Fitting a nanobody to a helix-turn-helix regulator

A protein surface that mixes oily and charged side chains poses an awkward chemical problem. A binder must cover the nonpolar groups closely while leaving each polar group either a partner or access to water. The surface here, formed by helices and neighboring loops, belongs to a helix-turn-helix transcriptional regulator from Bacillota, and the binder is a nanobody. All structures are computed models, so every effect on binding is a prediction and not a measurement.

Target sequence: MIKNIAVPPGATIREQLENRGIPQKEFALRMGMSEKHISSLIGGYVKLDHNTALKLETVLGILAEFWDRFEYLYREQLKYQGESEGK

Starting nanobody: EVQLQASGGGLVQAGGSLRLSCAASGSISAIITAAWYRQSPGKERELVAKSTFRGITYADSVKGRFTISNDAAKNTVDLQMNSLKPEDTAVYYCNAEVFYLRGGRLAEEDVWGQGTQVTVSS

Predicted structure:
Amino acid sequence: MIKNIAVPPGATIREQLENRGIPQKEFALRMGMSEKHISSLIGGYVKLDHNTALKLETVLGILAEFWDRFEYLYREQLKYQGESEGK
Amino acid sequence: EVQLQASGGGLVQAGGSLRLSCAASGSISAIITAAWYRQSPGKERELVAKSTFRGITYADSVKGRFTISNDAAKNTVDLQMNSLKPEDTAVYYCNAEVFYLRGGRLAEEDVWGQGTQVTVSS
């Protein structure tokens, strides 16, 4: 059985919030999103679309291309894990 | 810049086990590919194990005995080596294609660790 560990872009979001001392509630306000949505985004349960990537660029100063690329890699990893029956 | 540091090598008797670990310096957002290679004196470096999003590939000579894994939380690429044989004696090198932030921008790099010696005695 082949296993790969998929790392969501939300892991980087979490790290950035911790390093900057930004509470998740405050981050949600800056992103214009509910805390529930932010929690789901950080956990990788919802898609990080390009509009979200642009908001992350504005709020965190990290270019949207980073988030778009990371999300692509994450979704590709999930796709192959599902196809290989790696649970 | 990201650098890899391999460790865990040593001298072990045939049939024994070793766990190699390859630690990344710096902050890595994701590991895209991870691999272990080995090189015996007078021979070319050969692939031992490679992990990609498409799955894991092992050299035929190590299948069933070696397991590659990575731990994004620890930023390590590990190789568990069981049922070691004298033929496994080599310098082992880790290699990774990494994805990280550099000044708020995307960086992707293919990096190599320094080797760690594995010696398997009869």

Residues are numbered sequentially along each chain, without an antibody numbering scheme. At the outset, the nanobody's CDR1 loop lies against target Phe70 and Leu73, CDR2 reaches the target's N-terminus as well as Gln77 and Tyr80, and CDR3 covers the stretch from Ile62 to Leu73. Every swap is made in the nanobody, and each variant is compared with the working design, the best found so far.

The first variant has tryptophan in place of Phe53, a CDR2 residue that rests against target Gln77. The swap is predicted to destabilize the complex and is dropped. The model cannot place this variant reliably, so there are no trustworthy contacts to explain the loss.

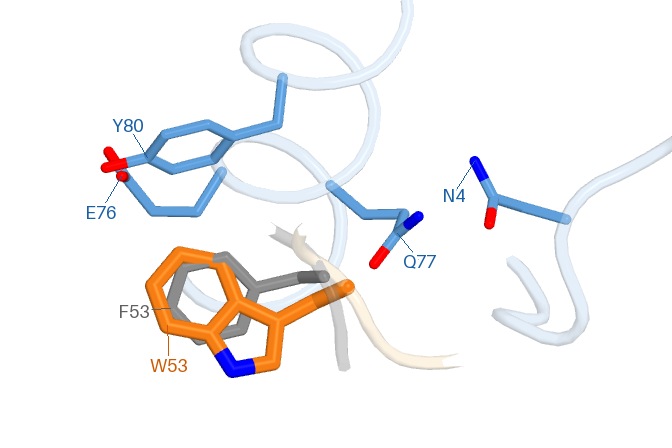
Tryptophan in place of Phe53 near target Glu76, Gln77 and Tyr80, with the old side chain gray, the new one orange and target residues blue. Here and below, any dashes link polar atoms that lie close in one sampled model; the text follows the consensus of the predictions, so the two can differ.

Next come lysine in place of Ser29, which touches target Phe70 from CDR1, and serine in place of Phe99, which spans target Phe66, Arg69, Phe70 and Leu73 from CDR3. Predicted affinity is lower, and the binding geometry becomes uncertain. Either a charge beside an aromatic ring or the loss of a broad nonpolar contact could be responsible.

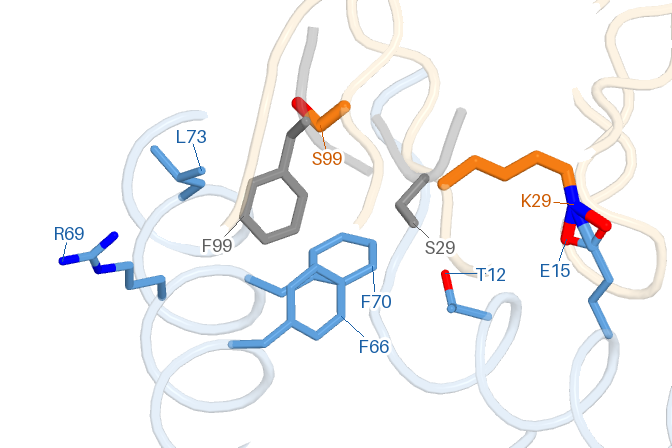
Lysine in place of Ser29 and serine in place of Phe99, with target Phe66, Arg69, Phe70 and Leu73.

Another variant combines histidine in place of Ser27, which grazes target Glu15, with isoleucine in place of Leu101, which lies against target Ile62 and Phe66. The calculation disfavors the pair and finds no dependable arrangement of the chains. Isoleucine branches nearer the backbone than leucine and might fit less well, but its effect cannot be separated from the histidine's.

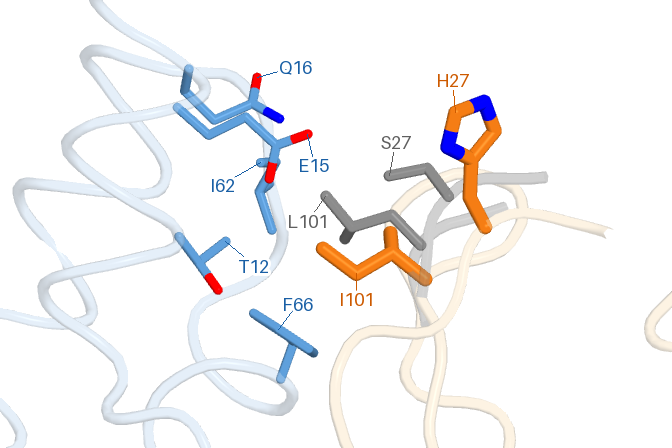
Histidine in place of Ser27 and isoleucine in place of Leu101, with target Glu15, Ile62 and Phe66.

Nanobody Ala30 only brushes target Phe70. Tryptophan in place of Ala30 is tried with glutamine in place of Phe53, the neighbor of target Gln77. This variant is predicted to destabilize the complex, and its placement is also unreliable. One swap adds considerable bulk and the other removes a ring, and either might disturb the fit.

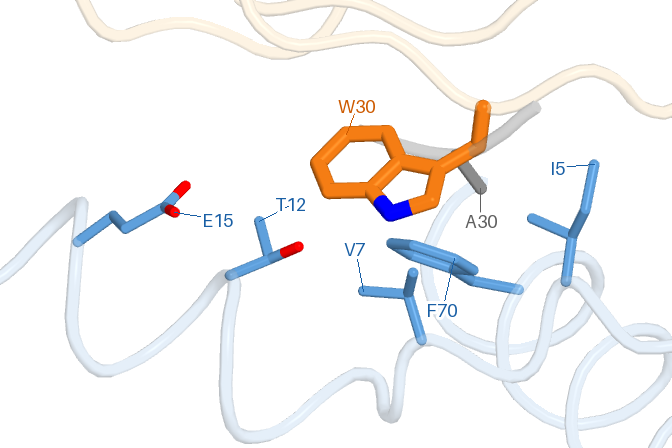
Tryptophan in place of Ala30, with target Ile5, Val7, Thr12 and Phe70.

Methionine in place of Ser29 then changes the contact with target Phe70 alone. Predicted affinity is lower, so the starting nanobody remains the working design. With no credible model of this complex, the cause is unclear, but adding a nonpolar side chain here is evidently not sufficient.

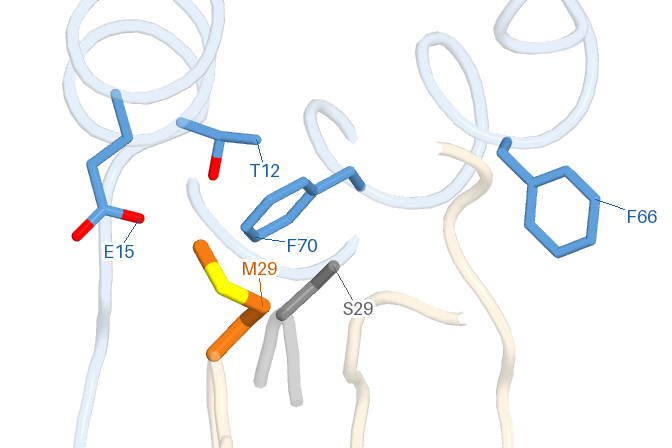
Methionine in place of Ser29, with target Thr12, Phe66 and Phe70.

In CDR3, Gly104 forms a main-chain hydrogen bond with target Leu63. Asparagine in place of Gly104 is strongly favored by the calculation and enters the working design. Asn104 keeps that bond and adds one from its side chain to the backbone of target Gly61. Elsewhere, nanobody Phe53 gains contact with target Glu76, and nanobody Leu106 with target Glu65. The short amide probably satisfies an exposed backbone group in the target loop, anchoring CDR3 and helping the rest of the interface settle.

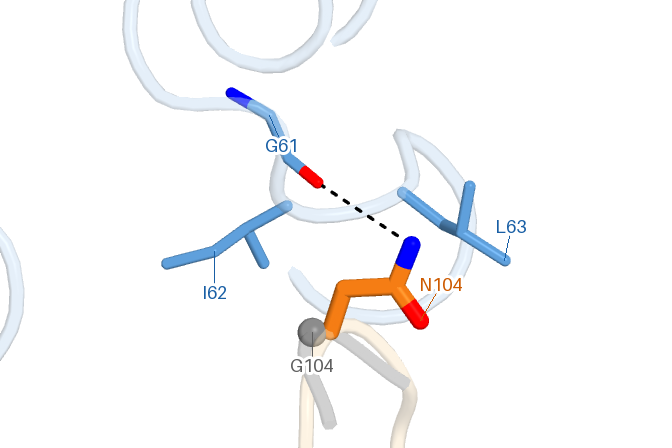
Asparagine in place of Gly104, with target Gly61, Ile62 and Leu63.

The next variant carries phenylalanine in place of Arg54, which leans on target Tyr80, and arginine in place of Glu108, which forms a salt bridge with target Arg69. Predicted affinity is far lower, and the model no longer settles on a reliable complex. Turning an ion pair into two neighboring positive charges is a plausible cause, although the phenylalanine may contribute.

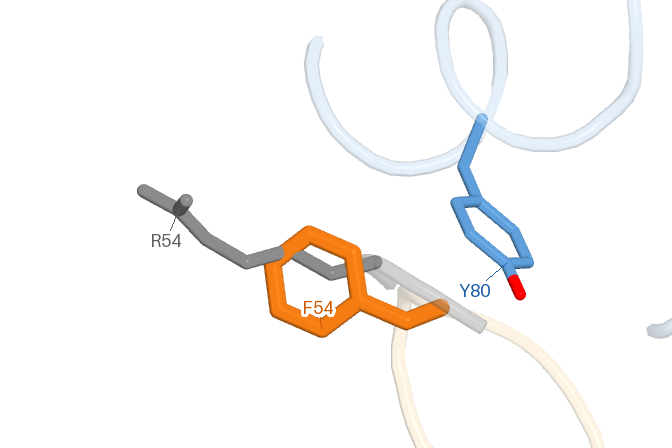
Phenylalanine in place of Arg54, with target Tyr80.

Gly55 of CDR2 has no lasting contact with the target. Lysine in place of Gly55 is predicted to stabilize the complex and is carried forward. The lysine has no lasting contact either, so the interface does not explain the gain. Replacing a flexible glycine may restrain the loop, but that is conjecture.

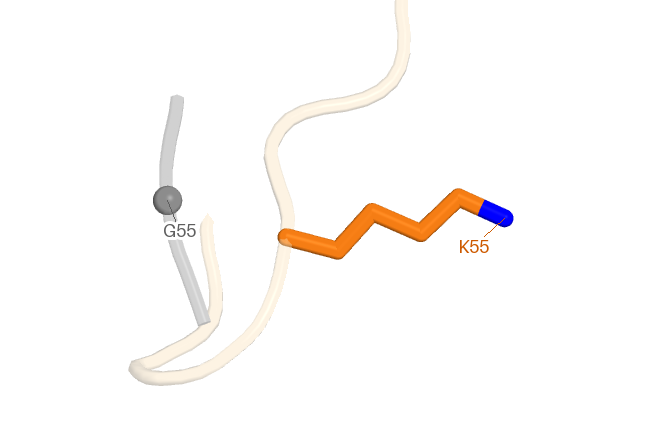
Lysine in place of Gly55, with no target residue near enough to be drawn.

Back in CDR1, leucine in place of Ser29 is paired with isoleucine in place of Ala30. In the working design, the serine touches target Phe70 and the alanine grazes target Leu73. The calculation favors this variant, and both swaps are kept. Leu29 meets target Phe66 and Phe70, while Ile30 meets Phe70 and Leu73, so together they probably shield more of this nonpolar helix face from water. Neither can be credited alone. The contrast with methionine at position 29 might reflect side-chain shape, the accompanying isoleucine or the swaps adopted in between.

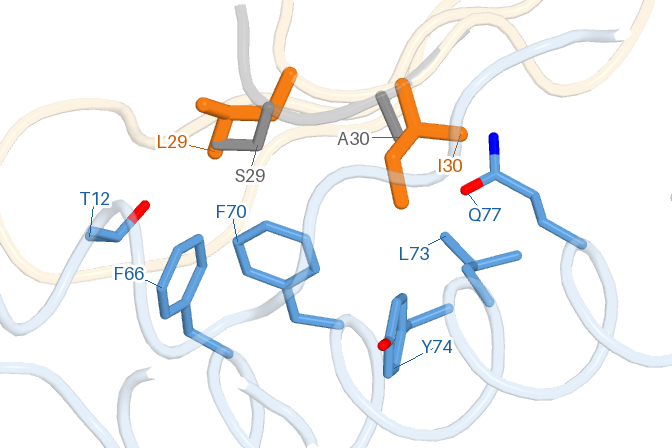
Leucine in place of Ser29 and isoleucine in place of Ala30, with target Phe66, Phe70 and Leu73.

Nanobody Phe53 now lies against target Leu73, Glu76, Gln77 and Tyr80. Tryptophan in place of Phe53 is tried with methionine in place of Ala34, which has no persistent target contact. Predicted affinity falls. The tryptophan keeps the same neighbors, Met34 brushes target Asn4, and Asn104 gains contact with target Leu63. However, nanobody Ile32 loses target Leu73, and Phe99 loses target Phe66 and Arg69, suggesting that the added bulk loosens the central packing.

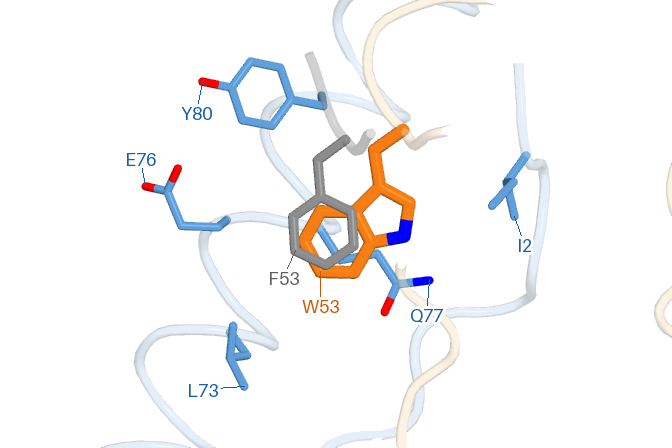
Tryptophan in place of Phe53, with target Ile2, Leu73, Glu76, Gln77 and Tyr80.

Leu106 of CDR3 touches target Glu65, Phe66 and Arg69. Valine in place of Leu106 leaves predicted affinity essentially unchanged, and the working design retains leucine. The shorter side chain still meets Glu65 and Phe66 but no longer reaches Arg69, which suggests that this last contact contributes little.

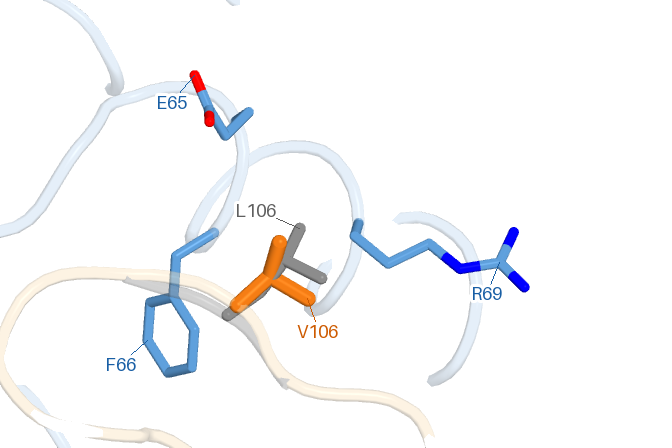
Valine in place of Leu106, with target Glu65, Phe66 and Arg69.

Tryptophan in place of Phe53, within the same cluster from target Leu73 to Tyr80, is next combined with tyrosine in place of Arg105. That arginine rests on target Leu63 and forms a salt bridge with target Glu65. The pair is predicted to destabilize the complex severely. Tyr105 only skims target Leu63 and Phe66, the salt bridge is gone, and the nanobody shifts. Trp53 keeps its neighbors and nanobody Ser51 and Thr52 gain hydrogen bonds to the backbone of target Ile2, but Ile32 and Phe99 lose the same contacts as in the Met34 variant. The missing ion pair and looser packing probably outweigh the new bonds.

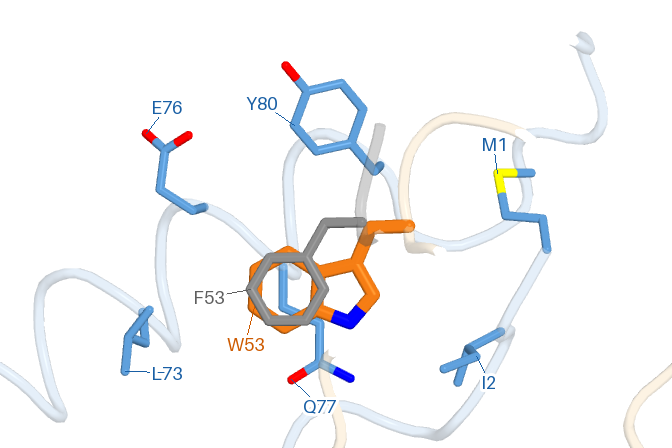
Tryptophan in place of Phe53, with target Met1, Ile2, Leu73, Gln77 and Tyr80.

A further variant has serine in place of Thr33, which makes no regular target contact, and glutamate in place of Arg54, which by now both touches and hydrogen-bonds to target Tyr80. The calculation is indifferent to the pair, and neither swap is kept. Ser33 grazes target Ile2, while Glu54 stays against Tyr80 without the hydrogen bond. Unless the swaps offset each other, neither that bond nor the positive charge seems essential.

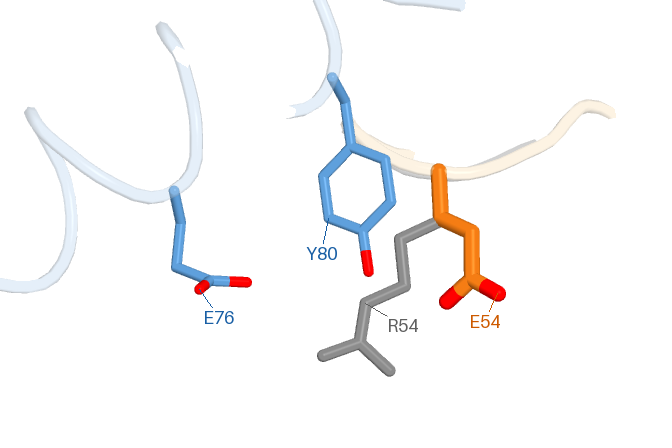
Glutamate in place of Arg54, with target Glu76 and Tyr80.

Leucine in place of Ile30, which covers target Phe70 and Leu73, is then joined by leucine in place of Phe53, which touches target Leu73, Glu76, Gln77 and Tyr80. This variant is strongly disfavored by the calculation. Leu30 retains only Leu73, Leu53 retains only Gln77, and nanobody Arg54 loses its hydrogen bond to Tyr80. Both swaps preserve nonpolar character, so shape and reach are the likely problem, though their shares are unknown.

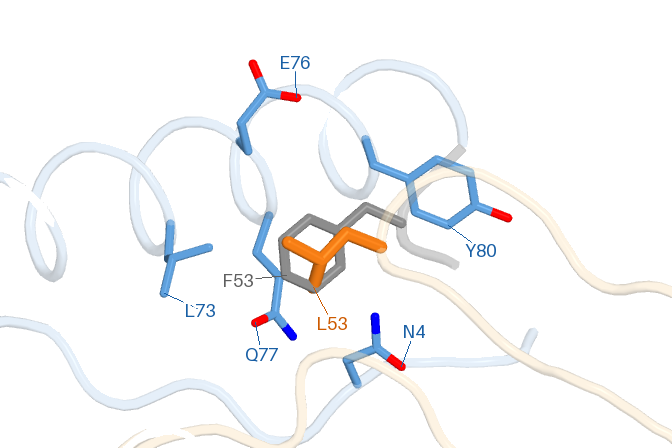
Leucine in place of Phe53, with target Leu73, Glu76, Gln77 and Tyr80.

Tryptophan in place of Phe53 is also tried alone in the working design, where the phenyl ring has those same target neighbors. Predicted affinity is lower. The larger ring keeps them all and reaches target Ile2, while nanobody Thr52 gains a main-chain hydrogen bond with Ile2 and framework Asn70 meets target Lys3. These contacts do not explain the loss, and they show that a more extensive interface need not be a more favorable one.

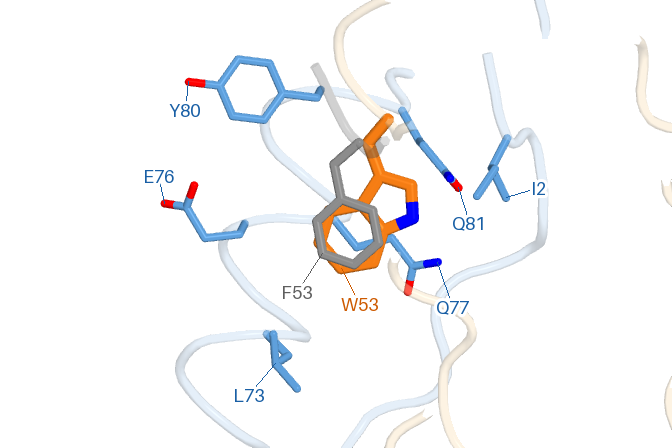
Tryptophan in place of Phe53, with target Ile2, Leu73, Gln77, Tyr80 and Gln81.

Phe99 of CDR3 sits among target Phe66, Arg69, Phe70 and Leu73. Leucine in place of Phe99 is predicted to destabilize the complex and is dropped. It keeps the other contacts but loses Phe66, suggesting that a broad aromatic ring bridges this patch better than a smaller aliphatic group.

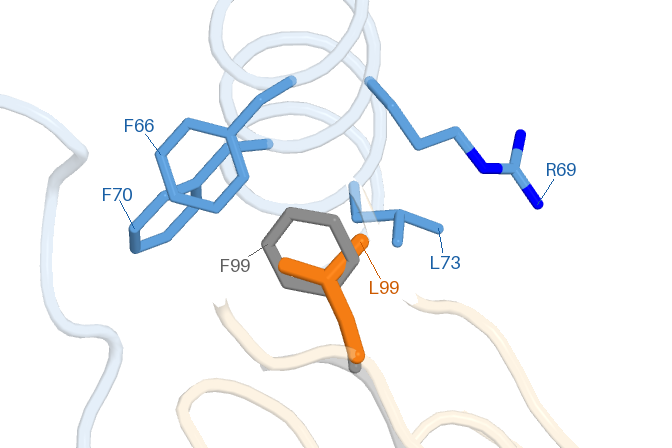
Leucine in place of Phe99, with target Phe66, Arg69, Phe70 and Leu73.

The best design overall therefore carries leucine in place of Ser29, isoleucine in place of Ala30, lysine in place of Gly55 and asparagine in place of Gly104. Its interface is modeled with confidence, and its predicted affinity is far higher than that of the starting nanobody.

Final nanobody: EVQLQASGGGLVQAGGSLRLSCAASGSILIIITAAWYRQSPGKERELVAKSTFRKITYADSVKGRFTISNDAAKNTVDLQMNSLKPEDTAVYYCNAEVFYLRGNRLAEEDVWGQGTQVTVSS

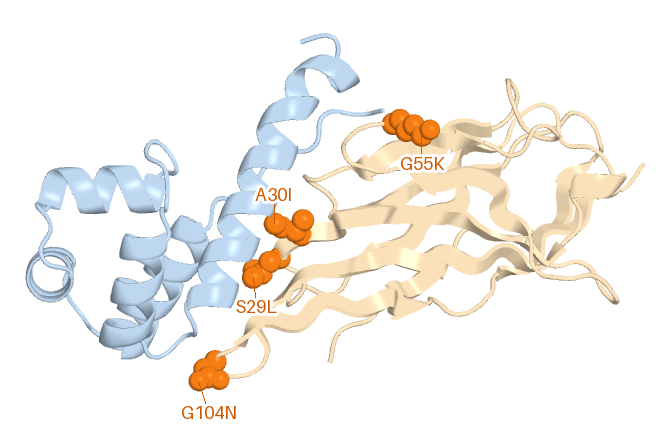
The whole final complex, with the target pale blue, the nanobody pale orange and the side chains that differ from the start as orange spheres.

For this target, the predictions favor closely fitted nonpolar side chains over Phe66, Phe70 and Leu73, supplied by nanobody Leu29, Ile30, Ile32 and the ring of Phe99, with Leu101 extending the cover to target Ile62. They also favor phenylalanine at nanobody position 53, beside target Gln77 and Tyr80. Around this core, the preferred design uses the amide of Asn104 to engage the target's loop backbone, and pairs Arg105 with target Glu65 and Glu108 with target Arg69, although neither salt bridge is tested alone. Lysine is favored over glycine at nanobody position 55 for reasons that remain unclear, while position 106 tolerates valine and position 54 appears to tolerate glutamate. The calculations argue against tryptophan at position 53, a smaller side chain at position 99, and combinations that strip away the central packing or break the salt bridges.